The target is a DUF1330 domain-containing protein from Rhodobacterales.

Target sequence: MTAYAVVTLNVTDPDMMARYREAAGPAMEKHGVTALHVSPAPKQIEGDGPVPQIIVLLTFPSREAAEAWNTDPEIADVRAMRQNAGESNIFLL

Starting antibody Fv, numbered sequentially along each chain: VH: EVQLVQSGAEVKKPGESLKISCKGSGYDFTKGFIGWVRQMPGKGLEWMGIIAPASSGKRYSPSFQGQVTISADKSITTAYLQWSSLKASDTAMYYCARAKLGGDPSDMHLWGQGTLVTVSS VL: DIVMTQTPLSSPVTLGQPASISCRSSQSLRKYWGYDFLSWLQQRPGQPPRLLIYEVSNRASGVPDRFSGSGAGTDFTLKISRVEAEDVGVYYCMQDQPFEYTFGGGTKVEIK

Predicted starting complex, target first:
């Protein structure tokens, strides 16, 4: 059953973010991960909490695929690029 | 009022150093990213690089890596573009532009008025 | 390394007639993000560039509805439905994936 995740991202290192962008595609493809929607300008329509710089909606073939993607040792360096590019949060729905 | 105000026009000789500035006001400077763009006389736009002012994290275009230095001082909401040794081929208009992430999408790109740099012997 | 190619280089237009500007990227802008980071800028004579269209088709604040953008992937179009004298200038498409920009070569719109 298709699974979904929400990513929030606040970038501190534009160069590392660009490196991650180049590497992220093959890592996502390996696990069937798709970016369903990307917002570089999320608009807060309710509340007054902090607004992330970027929000991404991801899909996965299953929750197991999402967990495999997040733990795959073969792409740990790609995850490290994202973690070093800024503050990243991923919420599996 | 949200704006980017650049330092004034410069007339320099080859081999001289130069540092031009871009001051942001009317917004949280640490939430925007400042990019630099060159426009040679009669030519199009060329992206030079970008900086995250909060962290001083930066990325240069490959064509400009090693040619210029981009920096920022968030305490005075100012970004800088710097040459250690100018060449005549550096004669151009230089723009700073804010790349904004988050918030109102219509405000994603705000441009400074430009700084004309003329390098001649 | 994304290359943005604009056509035409020059678009002389009779006042009140439409103009159409094409922009092609060397690779899909949707490949790894599923999202077309494509903007259009207007540079009037003697002025800095200004944002006209963002995210392919959304008009920036204060931009008249005679400007429209469309496209996906590698092929994008800016249309001006009825060209006015104030529309004279150079138009640039721009790939603006976060923290990297690539400009097209520009299209000069002028009244003939």
């Amino acid at each position: 059953m298709t699974a979904y995740a929400v990513v929030t991202l606040n970038v501190t290192d534009p160069d590392m973010m660009a490196r991650y962008r180049e590497a992220a595609g093959p890592a996502m493809e390996k696990h069937g991960v798709t970016a369903l929607h990307v917002s570089p300008a999320p608009k807060q329509i309710e509340g007054d909490g902090p607004v992330p710089q970027i929000i991404v909606l991801l899909t996965f073939p299953s929750r197991e695929a999402a967990e495999a993607w997040n733990t795959d040792p073969e792409i740990a360096d790609v995850r490290a690029m994202r973690q070093n590019a800024g503050e990243s949060n991923i919420f599996l729905l | 009022e949200v704006q980017l105000v650049q330092s004034g026009a410069e007339v320099k000789k080859p081999g001289e150093s130069l540092k031009i500035s871009c001051k942001g006001s009317g917004y949280d400077f640490t939430k925007g990213f400042i990019g630099w763009v060159r426009q040679m006389p009669g030519k199009g736009l060329e992206w030079m690089g970008i900086i995250a002012p909060a962290s001083s994290g930066k990325r240069y275009s490959p064509s400009f890596q090693g040619q210029v230095t981009i920096s920022a001082d968030k305490s005075i909401t100012t970004a800088y573009l710097q040459w250690s040794s100018l060449k005549a081929s550096d004669t151009a208009m230089y723009y700073c532009a804010r790349a904004k992430l988050g918030g109102d999408p219509s405000d994603m790109h705000l441009w400074g008025q430009g700084t004309l740099v003329t390098v001649s012997s | 390394d994304i290359v943005m190619t604009q056509t035409p280089l020059s678009s002389p237009v009779t006042l009140g007639q439409p103009a159409s500007i094409s922009c092609r990227s060397s690779q899909s802008l949707r490949k790894y993000w599923g999202y077309d980071f494509l903007s259009w800028l207007q540079q009037r004579p003697g002025q800095p560039p200004r944002l006209l269209i963002y995210e392919v088709s959304n008009r920036a604040s204060g931009v008249p509805d005679r400007f429209s953008g469309s496209g996906a992937g590698t092929d994008f179009t800016l249309k001006i439905s009825r060209v006015e004298a104030e529309d004279v200038g150079v138009y640039y498409c721009m790939q603006d994936q976060p923290f990297e920009y690539t400009f097209g070569g520009g299209t000069k719109v002028e009244i003939k």

All structures and outcomes described here were predicted by computation rather than measured.

## Variant 1: VH L101F

In predicted binding, VH L101F was about on par with the starting design, which remained the reference. In CDR-H3, leucine had packed against target P40, Q53 and I54. Phenylalanine kept I54 and reached V11, while VH G102 lost its backbone hydrogen bond to target Q53 and VL W33 lost contact with target M17. The new hydrophobic packing may have offset those losses.

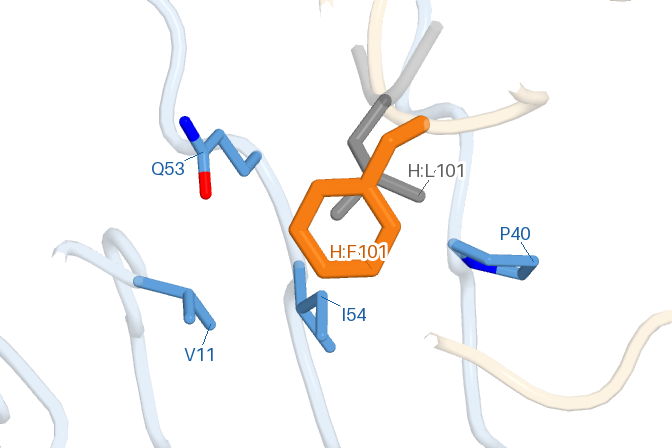
VH L101F with target V11, P40, Q53 and I54, showing the old side chain in gray, the new one in orange and target residues in blue. Here and below, any dashes link polar atoms that lie close in one sampled model; the discussion ignores those that don't recur across predictions.

## Variant 2: VH K58M and R59F

According to the prediction, VH K58M with R59F made the binder far worse at holding the target. In CDR-H2, position 58 only grazed the target with either side chain. F59 preserved the arginine's packing against target P14, D15 and A18 but could not form its salt bridge to D15. That loss was the likeliest cause, although the mutations were not separated.

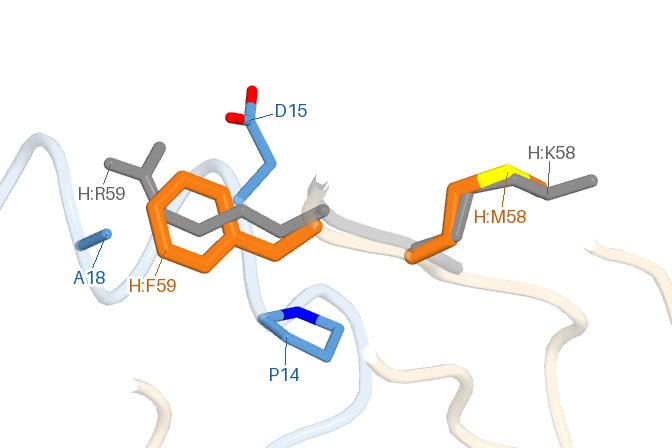
VH K58M and R59F beside target P14, D15 and A18.

## Variant 3: VH S55H and L101H

VH S55H and L101H were evaluated together, and this binder was predicted to bind more weakly than the reference. In CDR-H2, H55 still touched target T12 but lacked the serine's hydrogen bond to its backbone. The more polar VH H101 gave up the leucine's packing, and neighboring G102 lost its backbone bonds to target P40 and Q53. New contacts elsewhere, including VH K100 against target P40, apparently did not compensate. Either mutation could have been responsible.

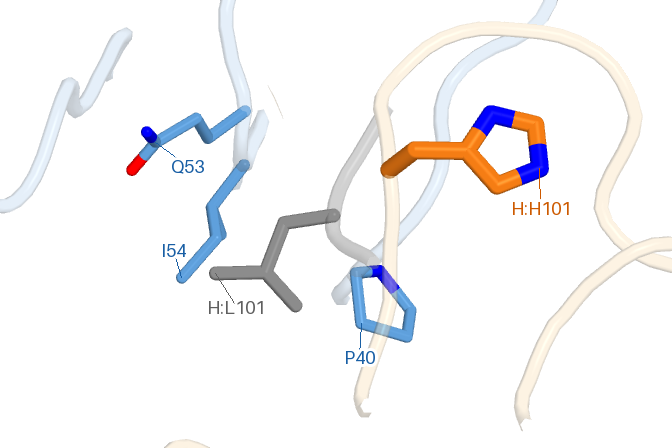
VH L101H with target P40, Q53 and I54.

## Variant 4: VH K58R

If tested, VH K58R would be expected to come out roughly level with the reference. Both side chains were positive and only brushed target P14 and D15, which may explain the indifference. Elsewhere, some packing was gained and the backbone bond between VH G103 and target P42 was lost. The mutation was not kept.

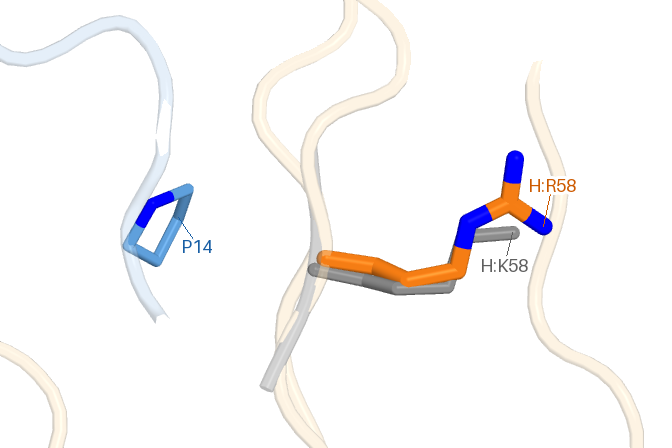
VH K58R near target P14.

## Variant 5: VL E100D

VL E100D was predicted to favor complex formation, and this variant became the reference. In CDR-L3, glutamate had both packed against R21 on a target helix and formed a salt bridge with it. Aspartate, one methylene shorter, retained only the salt bridge. A less flexible side chain may have made that pairing cheaper to hold in place, but the contacts alone did not explain the gain.

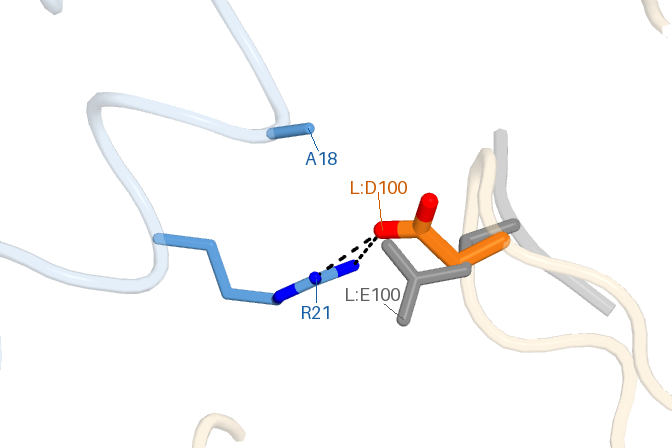
VL E100D with target A18 and R21.

## Variant 6: VH R59T

Once the binder acquired VH R59T, the modelled complex was far less stable than the reference. Threonine still touched target P14 and D15 but no longer reached A18, and a hydrogen bond replaced the salt bridge to D15. A short, neutral donor appeared to be a poor substitute for a long, positive side chain facing this carboxylate.

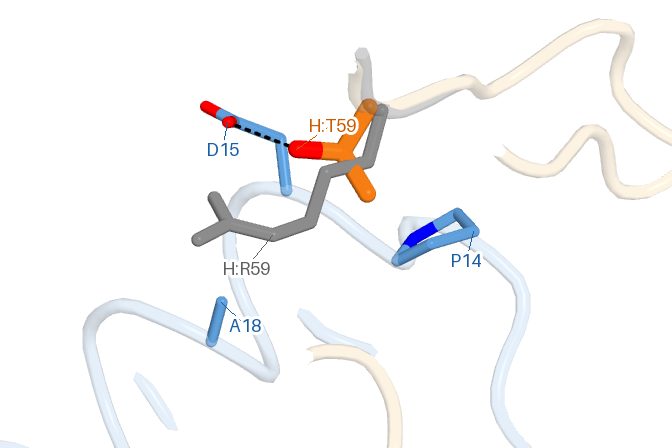
VH R59T beside target P14, D15 and A18.

## Variant 7: VH G57V and K58W

For binding the target, VH G57V with K58W was predicted to be far inferior to the reference. The original CDR-H2 residues had made only glancing contact, G57 with target T12 and P14, and K58 with P14 and D15. The variant could not be placed reliably on the target, so its contacts offered no explanation. A branched valine beside a bulky tryptophan might have disturbed the loop.

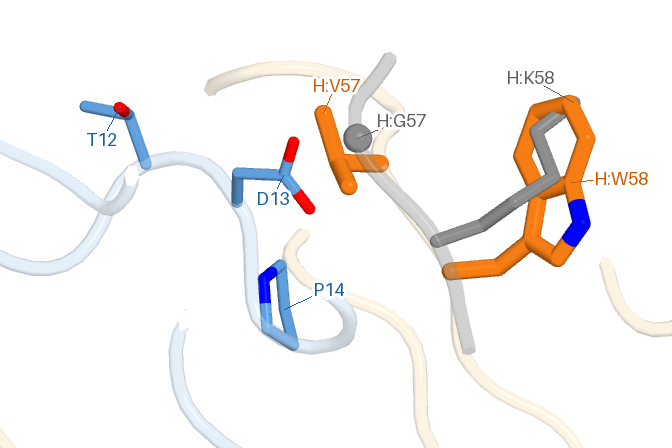
VH G57V and K58W with target T12, D13 and P14.

## Variant 8: VH R59G

The prediction had VH R59G making the binder much worse at holding the target. Without a side chain, the position lost its salt bridge to target D15 and nearly all its packing against that helix. VL D100 also came close to the like charge of target E22, which may have added repulsion.

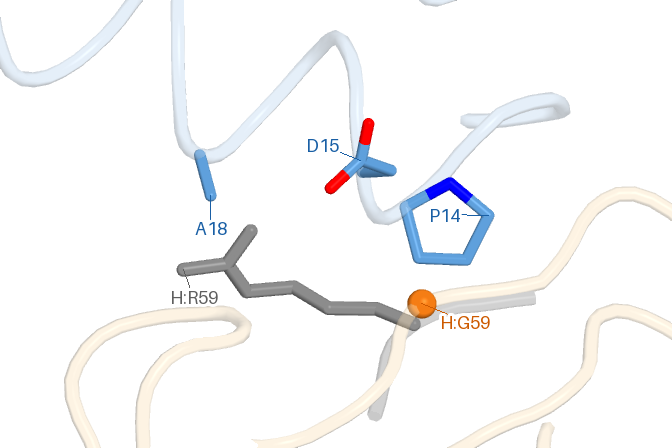
VH R59G near target P14, D15 and A18.

## Variant 9: VH R59Y

Evaluation of VH R59Y gave a binder computed to bind far more weakly than the reference. Tyrosine covered target P14, D15 and A18 as arginine had, but formed no salt bridge. With no other contact changes, this was good evidence that packing alone was insufficient here and that the charge mattered.

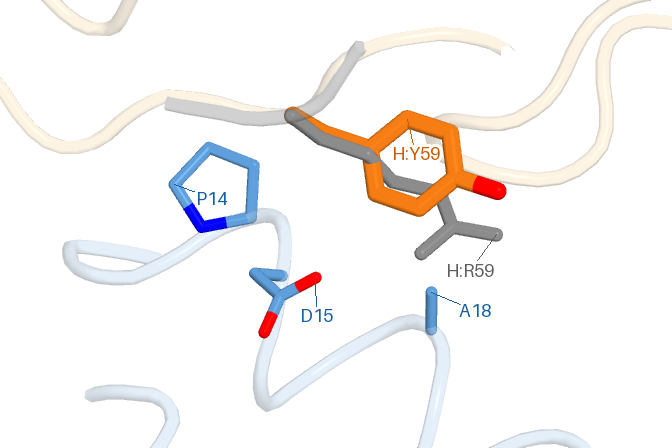
VH R59Y with target P14, D15 and A18.

## Variant 10: VL G34P

In a test, VL G34P would be expected to finish ahead of the reference, and it was carried forward alongside VL E100D. The CDR-L1 glycine had made no consistent target contact, whereas proline packed against A35, H37 and V38 on a target strand. Its ring supplied nonpolar surface and may also have stiffened the loop in a suitable shape. VH F33 lost contact with target V11, apparently a smaller cost.

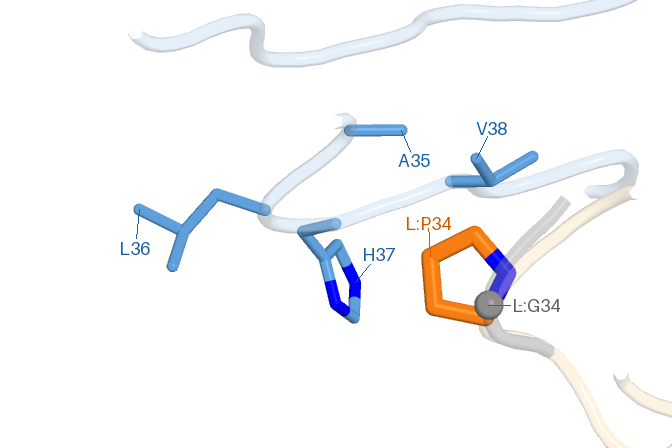
VL G34P beside target A35, L36, H37 and V38.

## Variant 11: VH G57K and A99I

Together, VH G57K and A99I favored complex formation in the prediction, and both joined the reference. Where glycine had only skimmed target T12 and P14, K57 packed against D13. A positive side chain plausibly suited that acidic neighbor, although no salt bridge appeared. Position 99 in CDR-H3 had no persistent target contact before or after, so any effect there was presumably indirect. VH F33 regained target V11 and VL Y35 gained V38, while VH F33 and A52 left target P14. Neither mutation could be credited alone.

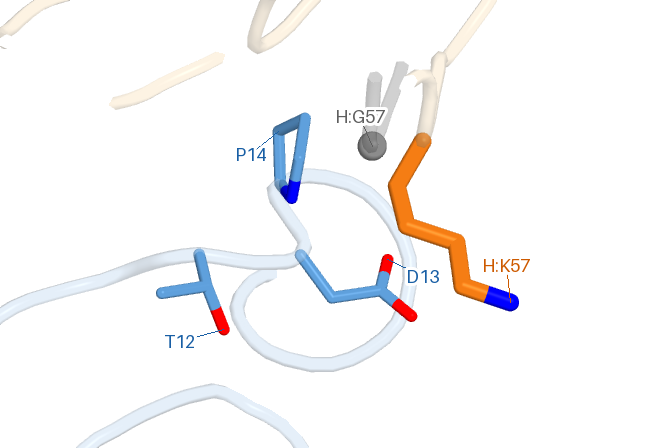
VH G57K with target T12, D13 and P14.

## Variant 12: VH G102W

With VH G102W in the binder, the complex was predicted to be less stable than the reference. The CDR-H3 glycine had formed backbone-to-backbone hydrogen bonds with target P40 and Q53. Tryptophan lost these and scarcely reached P40, suggesting that its bulk prevented the close approach of the main chains. VL Y32 also shifted from target R21 and E22 to G25 and P26, and VH R59 neared the positive target R19.

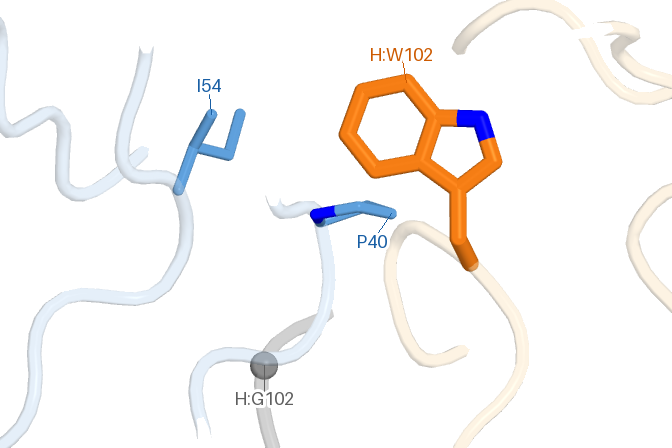
VH G102W with target P40 and I54, the old binder overlaid on the new pose.

## Variant 13: VH R59N and G103L

In terms of modelled binding, VH R59N with G103L was far inferior to the reference. Like threonine, asparagine traded the salt bridge to target D15 for a hydrogen bond and lost A18. In CDR-H3, L103 packed against target V51, which glycine had only brushed. The earlier results pointed to R59N as the main liability, leaving the effect of G103L unknown.

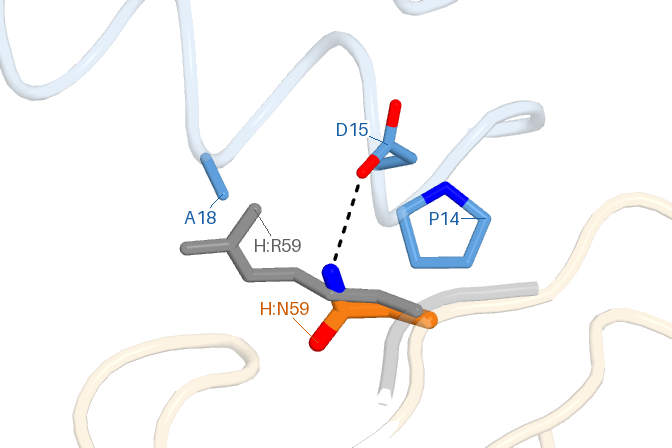
VH R59N near target P14, D15 and A18.

## Variant 14: VH R59M

By the prediction, VH R59M left the binder worse at holding the target. Methionine maintained packing against target P14, D15 and A18 without the salt bridge. VL D100 also lost its salt bridge to target R21, and VL F99 its contact with target M17. The setback was smaller than with the other replacements of R59, perhaps because a long, flexible chain best mimicked arginine's shape, though the reference had changed along the way.

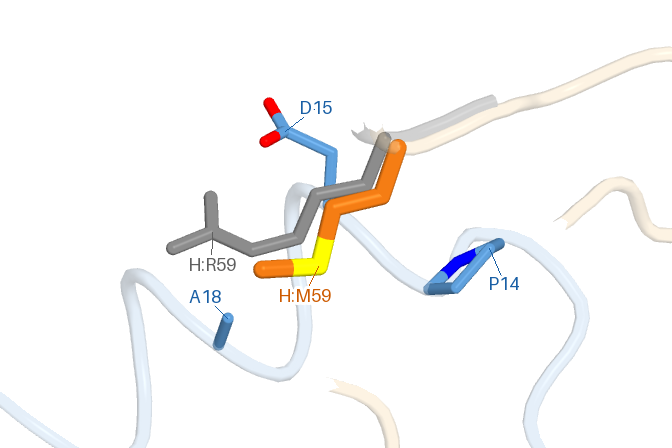
VH R59M beside target P14, D15 and A18.

## Variant 15: VL F99I

When VL F99I was evaluated, predicted binding was weaker than for the reference. Both side chains at this CDR-L3 position packed against target V11, P14 and M17, so the contacts did not account for the difference. The broad aromatic ring may have filled this hydrophobic patch more completely than the smaller, branched isoleucine.

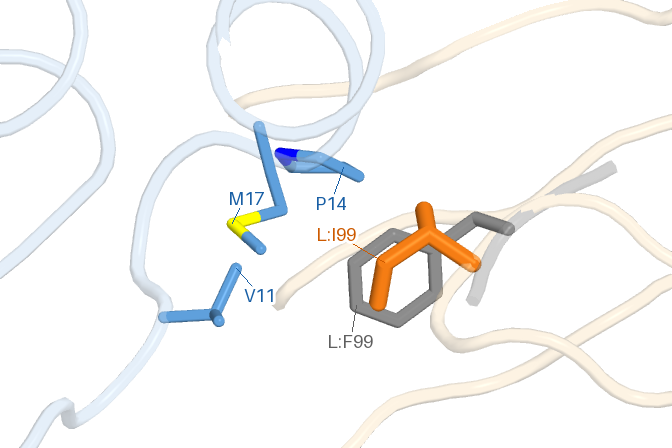
VL F99I with target V11, P14 and M17.

## Variant 16: VL Q97W

If put to the test, VL Q97W would be expected to come out about level with the reference, and it was not retained. In CDR-L3, tryptophan packed against target R21, which glutamine only grazed in the reference. Meanwhile, VL Y32 left target R21 and E22 for G25, P26 and a hydrogen bond to E29, and VL W33 lost target M17. The gains and losses seemed to cancel.

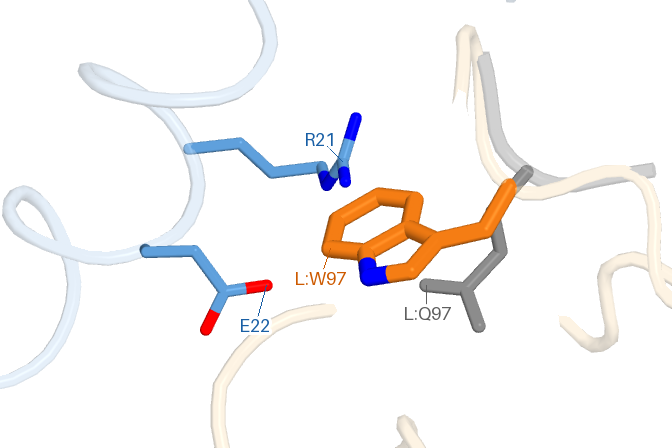
VL Q97W near target R21 and E22.

## The final design and what the target favors

The best design was variant 11, carrying VH G57K and A99I with VL G34P and E100D. It was predicted to bind far better than the starting design, and its interface was modelled with confidence.

Final sequence: VH: EVQLVQSGAEVKKPGESLKISCKGSGYDFTKGFIGWVRQMPGKGLEWMGIIAPASSKKRYSPSFQGQVTISADKSITTAYLQWSSLKASDTAMYYCARIKLGGDPSDMHLWGQGTLVTVSS VL: DIVMTQTPLSSPVTLGQPASISCRSSQSLRKYWPYDFLSWLQQRPGQPPRLLIYEVSNRASGVPDRFSGSGAGTDFTLKISRVEAEDVGVYYCMQDQPFDYTFGGGTKVEIK

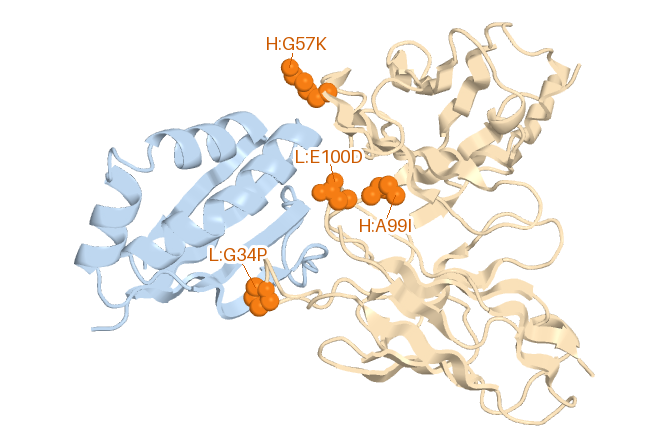
The whole final complex, with the target in pale blue, the binder in pale orange and side chains that differ from the start as orange spheres.

The predictions favored complementary charges along the target's helical face. The clearest preference was for arginine at VH 59, combining packing with a salt bridge to target D15. Opposite target R21, aspartate did better than glutamate at VL 100. Lysine at VH 57, against target D13, was supported only in combination with VH I99.

Around those charges, the predictions favored nonpolar packing: proline at VL 34 against the target strand from A35 to V38, phenylalanine at VL 99 over target V11, P14 and M17, and leucine or phenylalanine at VH 101 against target I54. Small residues suited the places where the binder met the target backbone, with glycine at VH 102 and, less certainly, serine at VH 55.

The changes to avoid, on these predictions, were neutral replacements for VH R59, tryptophan at VH 102 and isoleucine at VL 99, along with the VH pairs S55H with L101H and G57V with K58W. Larger aromatic side chains at VH 101 and VL 97 rearranged contacts without a predicted benefit.